# Greasy Groove, Charged Rim: Designing a Binder for an UrcA Family Protein

A surface with both oily and charged parts sets a binder two problems at once. It must bury enough hydrophobic side chain to hold on, yet give each charged or polar group at the edge a suitable partner. The target here, an UrcA family protein from a Deltaproteobacteria bacterium, has such a surface, and the binder is a 66-residue miniprotein. Structures and outcomes alike are computed by prediction models, not measured, and real binding may differ.

Target sequence: MLRTGSRLIVIGLGLGLAVGACKRDPAAAPPCGAVGSKLLVIARNNLDGGKAQHDDTTRRAVLAQLPAMRDALVHACEDTRWSEGVRRCMVAAVDHSAFEACRAQLTDAQRQALERRGSGSR

Starting binder: MDFISFFYLNFDGMSPEEKRPISRFGVKEYEENPDEDVSALGPAARMRRKQYVEKFRRFLEEEAAQ

Predicted complex (target, then binder):
Amino acid sequence: MLRTGSRLIVIGLGLGLAVGACKRDPAAAPPCGAVGSKLLVIARNNLDGGKAQHDDTTRRAVLAQLPAMRDALVHACEDTRWSEGVRRCMVAAVDHSAFEACRAQLTDAQRQALERRGSGSR
Amino acid sequence: MDFISFFYLNFDGMSPEEKRPISRFGVKEYEENPDEDVSALGPAARMRRKQYVEKFRRFLEEEAAQ
């Protein structure tokens, strides 16, 4: 009677109980690779639109460092597990100042790890 | 708006040959745009920008003195 009905109703309707436990957040933070890609976009835009005149040798040398800078960012993001908020903030940044403002959400330890990883893939 | 603050990424781990063009780029960008439009940066980011330029200048000065 009441006992049987209550458990059957819960179990029957609860076929989705496992679904709830396996619920994935489709708005989950972007991967660290996307954060790195954003840095490259901003850096290339600034090199193309910068006010200062630079000779070609200097520009090429700076461009040559961008992949290593991107990789340092990605590795630090992965290894020190940057928050979803930081990763969303950085991927949404439209310019360097917005991107840099997101960095305020990093802890000092995360920032130091970022600085250590910058030359890992020379 | 320049991206001087991106050069903080492992500058100390770079070779002198890598540091030199980065340092020259950053100093020139700062000299031609010292505080232009940096009001959009927060206080910490503005401080980091100045600190990196000082680091770049110090590297170049130390090389010239050798």

On the target, Ala43, Leu47, Val62, Leu66 and Met69 line a greasy groove between helices. Around it sit His54, His96, Glu100, Arg103 and Glu115, which are polar or charged. The binder lays its first two helices over this site, with Phe3, Phe6, Phe7 and Phe25 supplying much of the oily surface. Each mutant below is compared with the baseline, the best design so far, which at first is the starting binder.

## F7Y and A45E

Phe7, in the binder's first helix, packs against the target's Val62 and Met69. Ala45, in the third helix, only grazes Glu100. The mutant is predicted to bind about as tightly as the baseline, which stays as it was. Tyr7 gains hydrogen bonds to Asn46 and to the backbone of Ala43, and touches Leu47 and Leu66 as well. Glu45 still only grazes Glu100, a residue of like charge. Elsewhere, binder Leu41 loses Ser97, so gains and losses may roughly cancel.

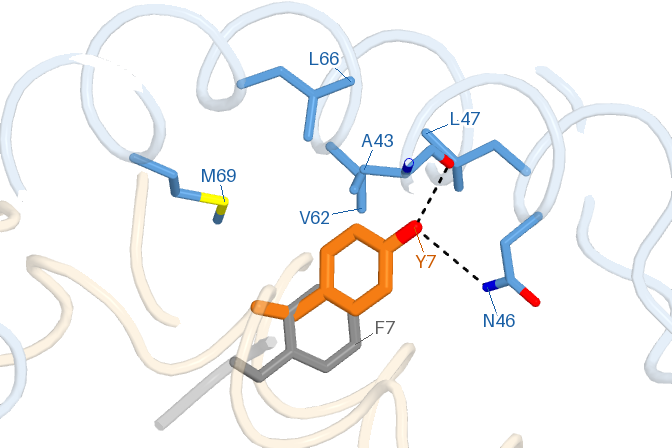
Close-up of F7Y near target residues Asn46, Val62 and Met69, with the old side chain in gray, the new one in orange and the target's residues in blue. Throughout, dashed lines are the polar contacts of just the one model drawn; the text goes by what most predictions agree on, which may be fewer bonds.

## S5L and E32F

Ser5, in the first helix, hydrogen-bonds to the target's Glu100, while Glu32, at the end of the second, rests against Ala52. With both replaced, the mutant is predicted to bind far more weakly, and the baseline stands. The model finds no reliable placement for it, so there are no new contacts to read. Leucine's side chain cannot hydrogen-bond to Glu100, which may contribute, but the pair cannot be separated.

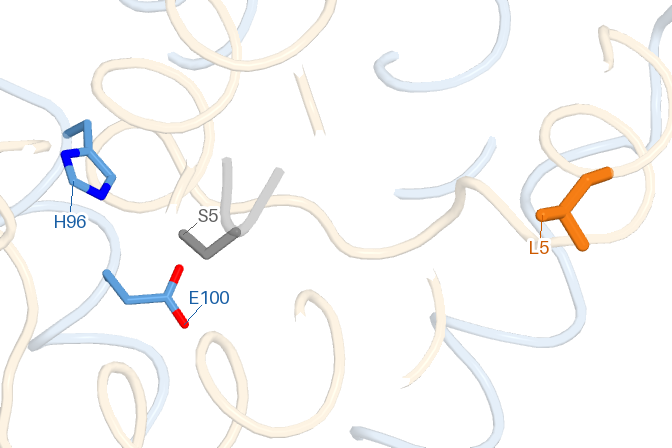
S5L laid onto the baseline's pose, near target residues His96 and Glu100.

## K28R and E36A

Lys28, in the second helix, packs on the target's Ala52, Gln53 and His54, and its side chain hydrogen-bonds to the backbone of Gln53. Glu36, in the following loop, has no steady contact with the target. This mutant is predicted to bind far more tightly and becomes the baseline. Arg28 keeps the positive charge, the hydrogen bond and the packing on Ala52 and His54. The whole pose shifts: Met1 now reaches Met69 and Leu114, while Ser5 loses Glu100. The new Met1 contacts may help, but the contacts at position 28 alone do not explain so large a gain, and either replacement could be responsible.

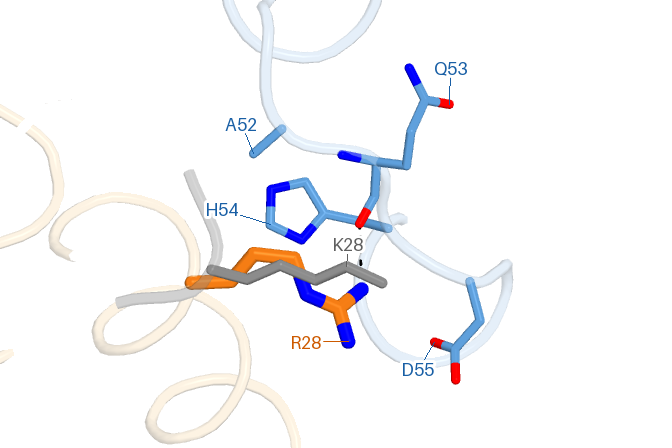
Close-up of K28R near target residues Ala52, Gln53 and His54.

## E18Y and P21A

Both residues sit in the second helix. Glu18 grazes the target's Gln65, and Pro21 packs on Ala61. The mutant is predicted to bind far more weakly, so the baseline is kept. No dependable pose emerges. Alanine offers less surface to Ala61 than proline does, and tyrosine is much bulkier than glutamate; either change might matter.

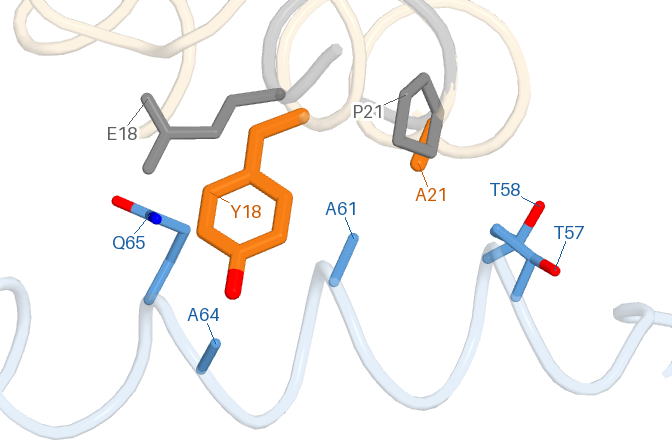
P21A and E18Y near target residues Ala61 and Gln65.

## R48H

Arg48 lies in the third helix and, in the current baseline, makes no steady contact with the target. Replaced alone, it gives a mutant predicted to bind more weakly, and the baseline is unchanged. His48 makes no steady contact either. Asn10 gains a hydrogen bond to the backbone of Gly118, but Met1 lets go of Met69. Histidine usually carries less positive charge than arginine, which may matter at a distance, though the contacts do not settle the question.

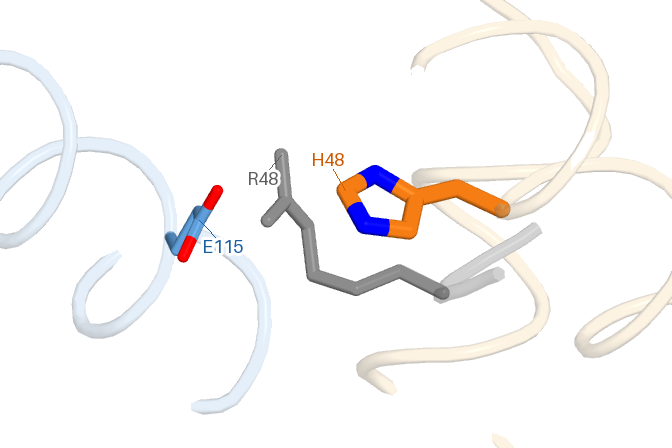
Close-up of R48H near target residue Glu115.

## D2M and F3T

Asp2 packs on the target's His96 but lies near Glu100, which has the same charge. Phe3 fills the groove between Ala43, Val62, Leu66 and Met69. The mutant is predicted to bind far more weakly and is not carried forward. Met2 gains Ile42, Ala43 and Asn46 and keeps His96, whereas Thr3 merely grazes the groove. The pose shifts too, and Met1 loses Met69 and Leu114. Perhaps Met2's new contacts do not repay those losses, but the two replacements cannot be told apart.

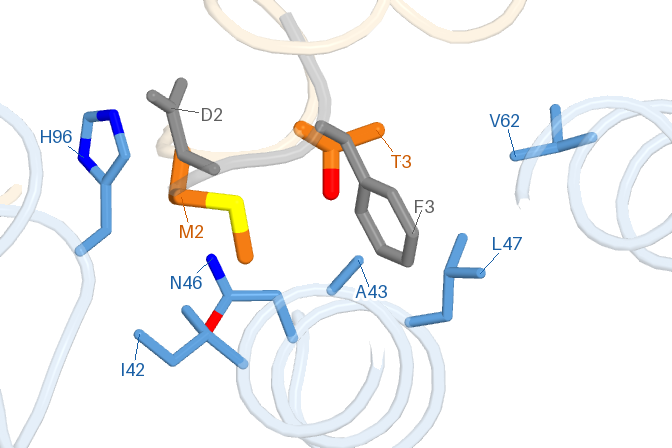
F3T and D2M near target residues Ala43, Asn46, Val62 and His96, with the old binder laid onto the new pose.

## N10Y and E32F

Asn10, in the first helix, has no steady contact in this baseline, and Glu32 again rests on Ala52. The mutant is predicted to bind far more weakly, leaving the baseline in place. Once more the model cannot position the binder with confidence. Phenylalanine at 32 has now appeared in two such mutants, each time with a different partner. Both new side chains are large and aromatic, and they may fit poorly, though neither is tested alone.

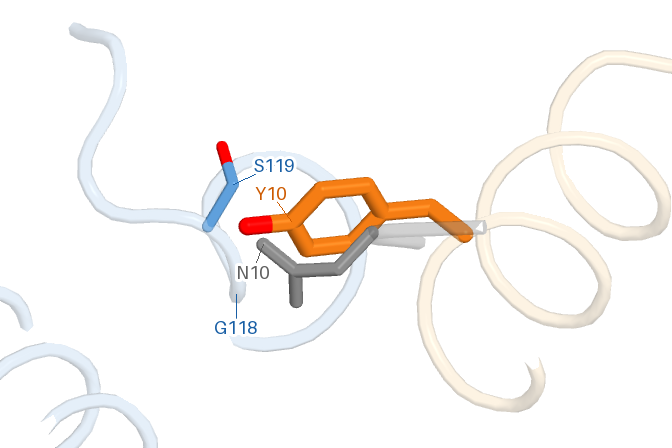
N10Y laid onto the baseline's pose, near target residues Gly118 and Ser119.

## L9K

Leu9, on the first helix, packs against the target's Glu115, an oily side chain beside a charged one. The mutant is predicted to bind more tightly and becomes the baseline. Lys9 forms a salt bridge with Glu115 and packs on Gly118 and Ser119. Nearby, Asn10 picks up a hydrogen bond to the backbone of Gly118. Since this is the only replacement, the gain belongs to it, and the opposite charges offer a likely reason.

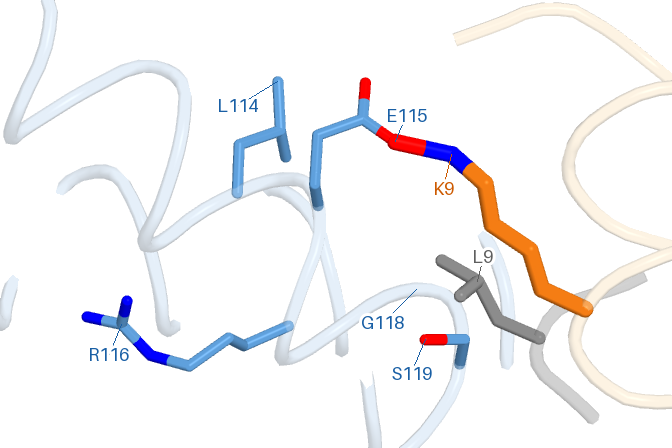
Close-up of L9K near target residues Glu115, Gly118 and Ser119.

## K9L and E29Q

Here Lys9, with its salt bridge to Glu115, returns to leucine. Glu29, in the second helix, hydrogen-bonds to the target's His54 and packs on it. The mutant is predicted to bind far more weakly, and the baseline holds. No confident placement results. K9L alone would simply restore the previous baseline, so the size of the drop suggests that E29Q adds to the harm, perhaps because glutamine lacks the negative charge beside His54.

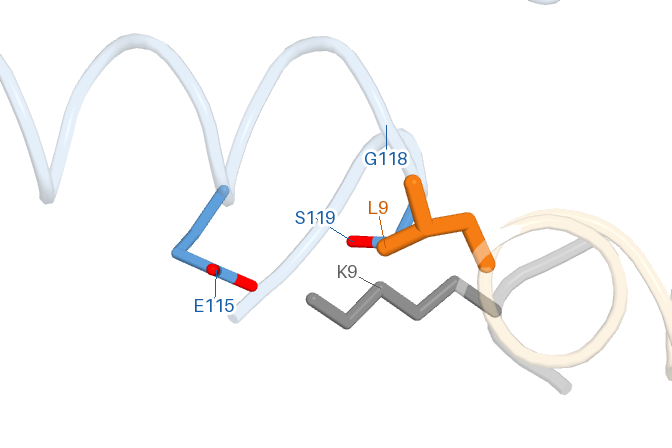
K9L laid onto the baseline's pose, near target residues Glu115, Gly118 and Ser119.

## F3D and D37Q

Phe3 still packs on Ala43, Val62, Leu66 and Met69. Asp37, in the loop after the second helix, hydrogen-bonds to the target's His96 and packs on it. The mutant is predicted to bind more tightly and is the new baseline. Yet its direct contacts shrink: Asp3 keeps only Met69, and Gln37 packs on His96 without the hydrogen bond. The gains lie elsewhere, with Met1 reaching Gly118 and the backbone of Asp2 hydrogen-bonding to Glu100. The smaller Asp3 may allow this rearrangement, but credit cannot be divided.

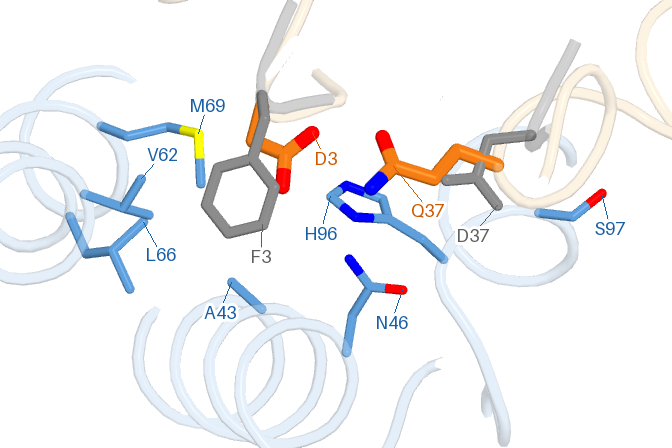
F3D and D37Q near target residues Ala43, Val62, Met69 and His96.

## D3E and Q37S

Asp3 touches only the target's Met69, and Gln37 packs on His96. With both replaced, the mutant is predicted to bind more tightly and takes over as the baseline. Glu3 packs on Ala43, Met69 and His96 and hydrogen-bonds to His96. Ser37 still packs on His96. Two contacts disappear: Asn33 with Lys51, and the backbone of Ala40 with Ser97. Glutamate has the same charge as aspartate on a longer side chain, which may explain its wider reach, though Q37S may also contribute.

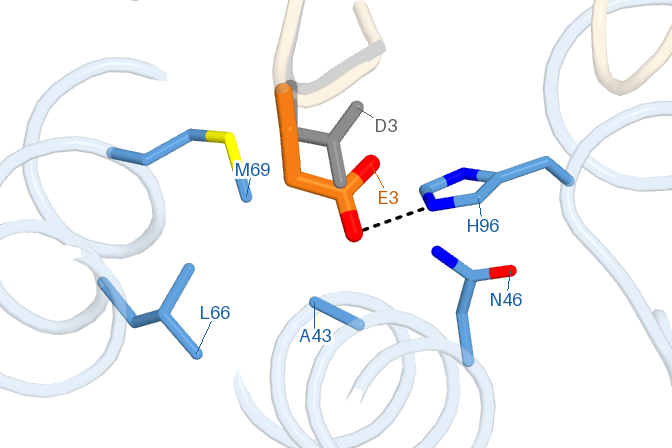
Close-up of D3E near target residues Ala43, Met69 and His96.

## E3F and K9L

This mutant puts oily side chains back at two positions. Glu3 hydrogen-bonds to the target's His96, and Lys9 pairs with Glu115. The result is predicted to bind far more weakly, so the baseline remains. Phe3 packs widely, on Ala43, Asn46, Val62, Leu66 and Met69, while Leu9 touches Gly118 and Ser119 but loses the salt bridge. Glu29 also loses its hydrogen bond to Asn46. Extra greasy contact apparently does not compensate for the lost polar and charged partners, although the two replacements are not separated.

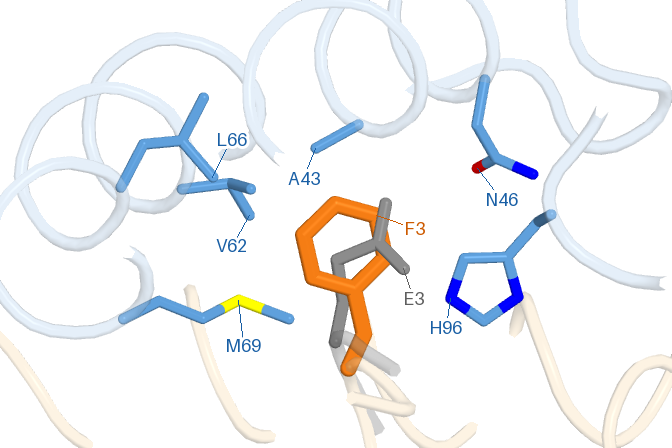
Close-up of E3F near target residues Ala43, Val62, Met69 and His96.

## M14N and N33T

Both residues are in loops and have little contact with the target: Met14 grazes Gln65, and Asn33 grazes Lys51. The mutant is predicted to bind far more weakly and is set aside. The model no longer places the binder reliably. Such light contacts do not explain so large a drop, and neither replacement can be singled out.

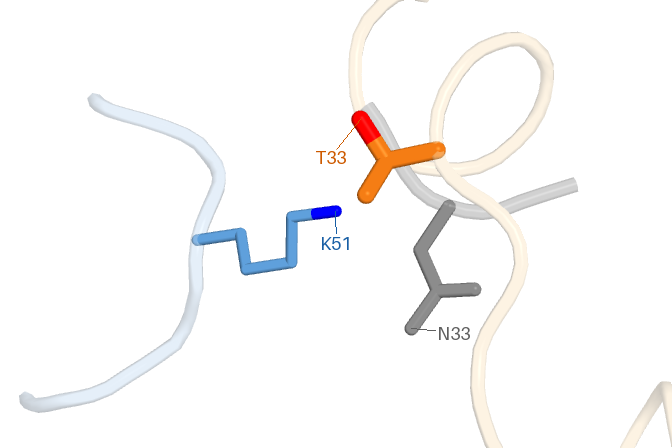
N33T laid onto the baseline's pose, near target residue Lys51.

## I22V

Ile22, in the second helix, packs on the target's Ala61 and Val62. The mutant is predicted to bind about as tightly as the baseline, which does not change. Val22 has no steady contact, Pro21 loses Thr57 and Phe25 loses Thr58. Valine is slightly smaller, which may account for the lost touch. That the prediction hardly moves suggests this contact contributes little.

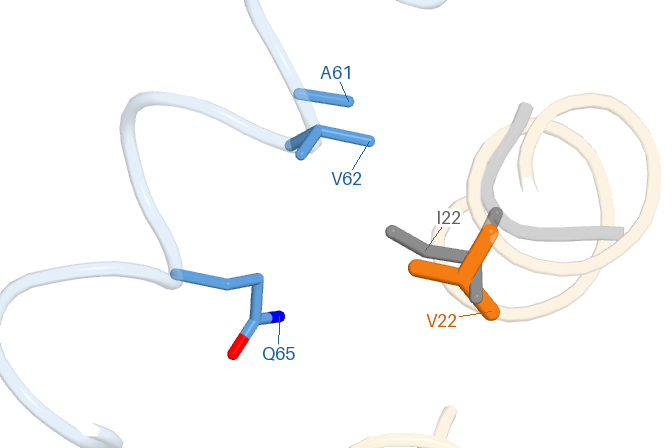
Close-up of I22V near target residues Ala61 and Val62.

## F25I and N33L

Phe25, in the second helix, packs on the target's Leu47, His54, Thr58 and Val62. Asn33 grazes Lys51. The mutant is predicted to bind far more weakly, and the baseline survives. No trustworthy pose is found. Isoleucine is oily but smaller and not aromatic, so it may cover less of this patch; N33L could also play a part.

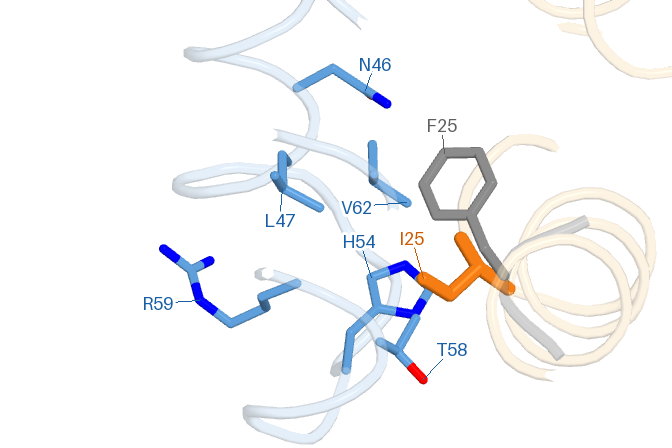
F25I laid onto the baseline's pose, near target residues Leu47, His54, Thr58 and Val62.

## K9L and R28E

Lys9 holds its salt bridge with Glu115, and Arg28 packs on the target's His54. The mutant is predicted to bind far more weakly, and the baseline stays. Again, the model gives no firm placement. One replacement removes a positive charge and the other reverses one, so lost charge matching is a reasonable suspicion, at least beside Glu115.

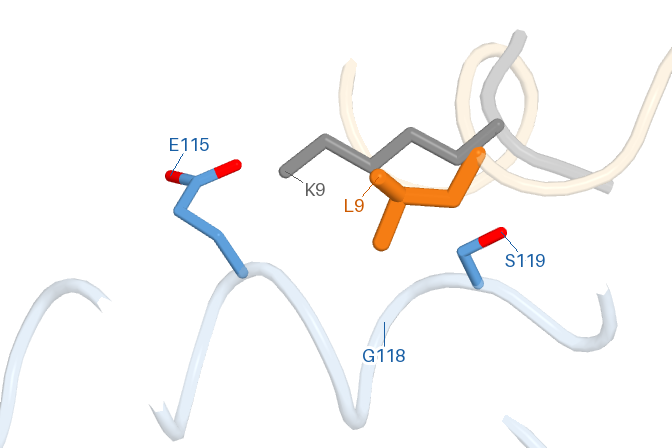
K9L laid onto the baseline's pose, near target residues Glu115, Gly118 and Ser119.

## N10Q and A40L

Asn10's side chain now hydrogen-bonds to the backbone of the target's Gly118 and Gly120. Ala40, in a loop, grazes Ser97. The mutant is predicted to bind far more weakly, so the baseline is retained. Its pose is unresolved. Glutamine has the same polar group on a longer side chain and may not keep those hydrogen bonds, while leucine adds bulk at 40. Either could be at fault.

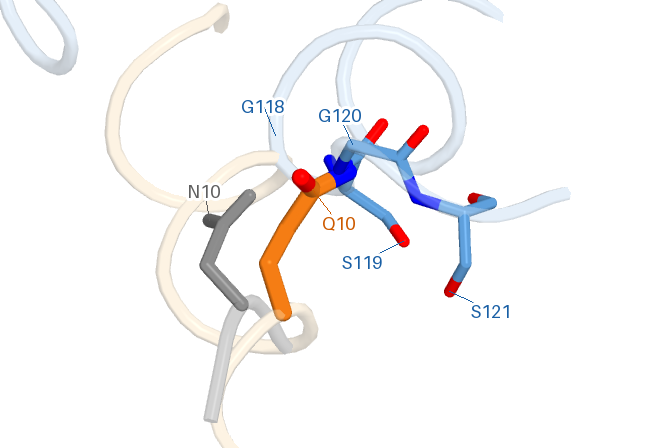
N10Q laid onto the baseline's pose, near target residues Gly118, Ser119 and Gly120.

## F6S and F25H

Phe6, in the first helix, packs on the target's Ala68, Met69 and Gly118, and Phe25 covers Leu47, His54, Thr58 and Val62. The mutant is predicted to bind far more weakly and does not replace the baseline. No reliable pose appears. Serine and histidine are both more polar than phenylalanine, so the loss of oily surface is a likely cause, shared in unknown proportion.

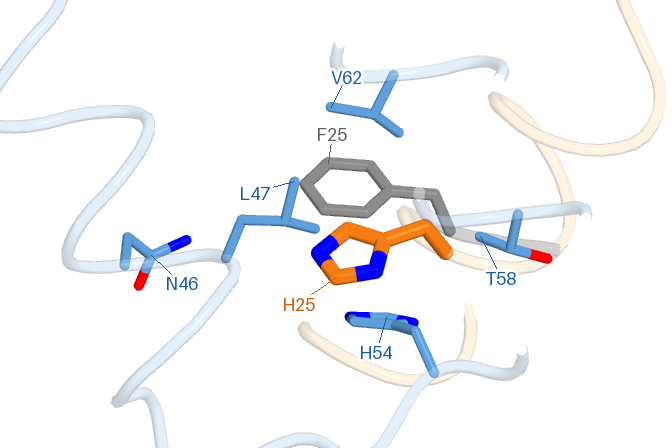
F25H laid onto the baseline's pose, near target residues Leu47, His54, Thr58 and Val62.

## The best design

The overall best is the D3E and Q37S mutant. It differs from the starting binder by F3E, L9K, K28R, E36A and D37S, and is predicted to bind far more tightly.

Final binder: MDEISFFYKNFDGMSPEEKRPISRFGVREYEENPDASVSALGPAARMRRKQYVEKFRRFLEEEAAQ

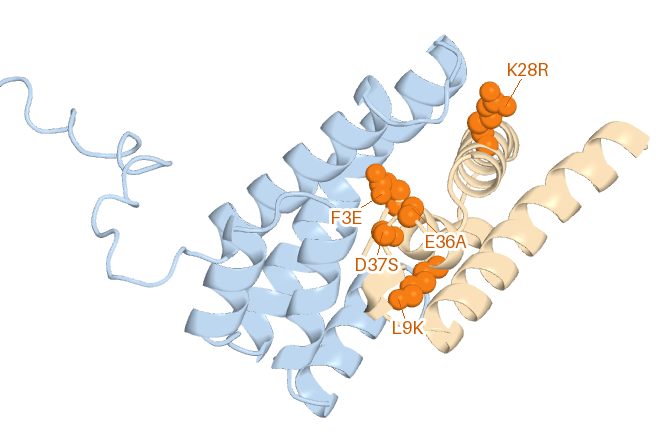
The whole final complex, with the target in pale blue, the binder in pale orange and the side chains that differ from the start as orange spheres.

## What this target wants from a binder

The predictions favor an oily core with a matched polar rim. Phe6 and Phe25 cover the greasy surface, and mutants that replace them fare far worse, though always in pairs. Position 7 accepts phenylalanine or tyrosine, at least in the starting design, and position 22 tolerates isoleucine or valine.

The clearest lesson is at position 9, where lysine facing Glu115 is favored over leucine. At position 3, glutamate facing His96 looks better than phenylalanine or aspartate, although position 37 changed alongside it in both gains. Position 28 seems to suit a positive charge, with arginine in the best design. Glu29 beside His54 and Asn10 beside Gly118 and Gly120 appear worth keeping, on evidence from paired replacements. Arg48 is favored over histidine even without a steady contact.

What to avoid is oily side chains opposite charged groups, and probably aromatic bulk at positions 10 and 32. More contact is not always better: Phe3 touches more of the groove than Glu3, yet the predictions favor glutamate.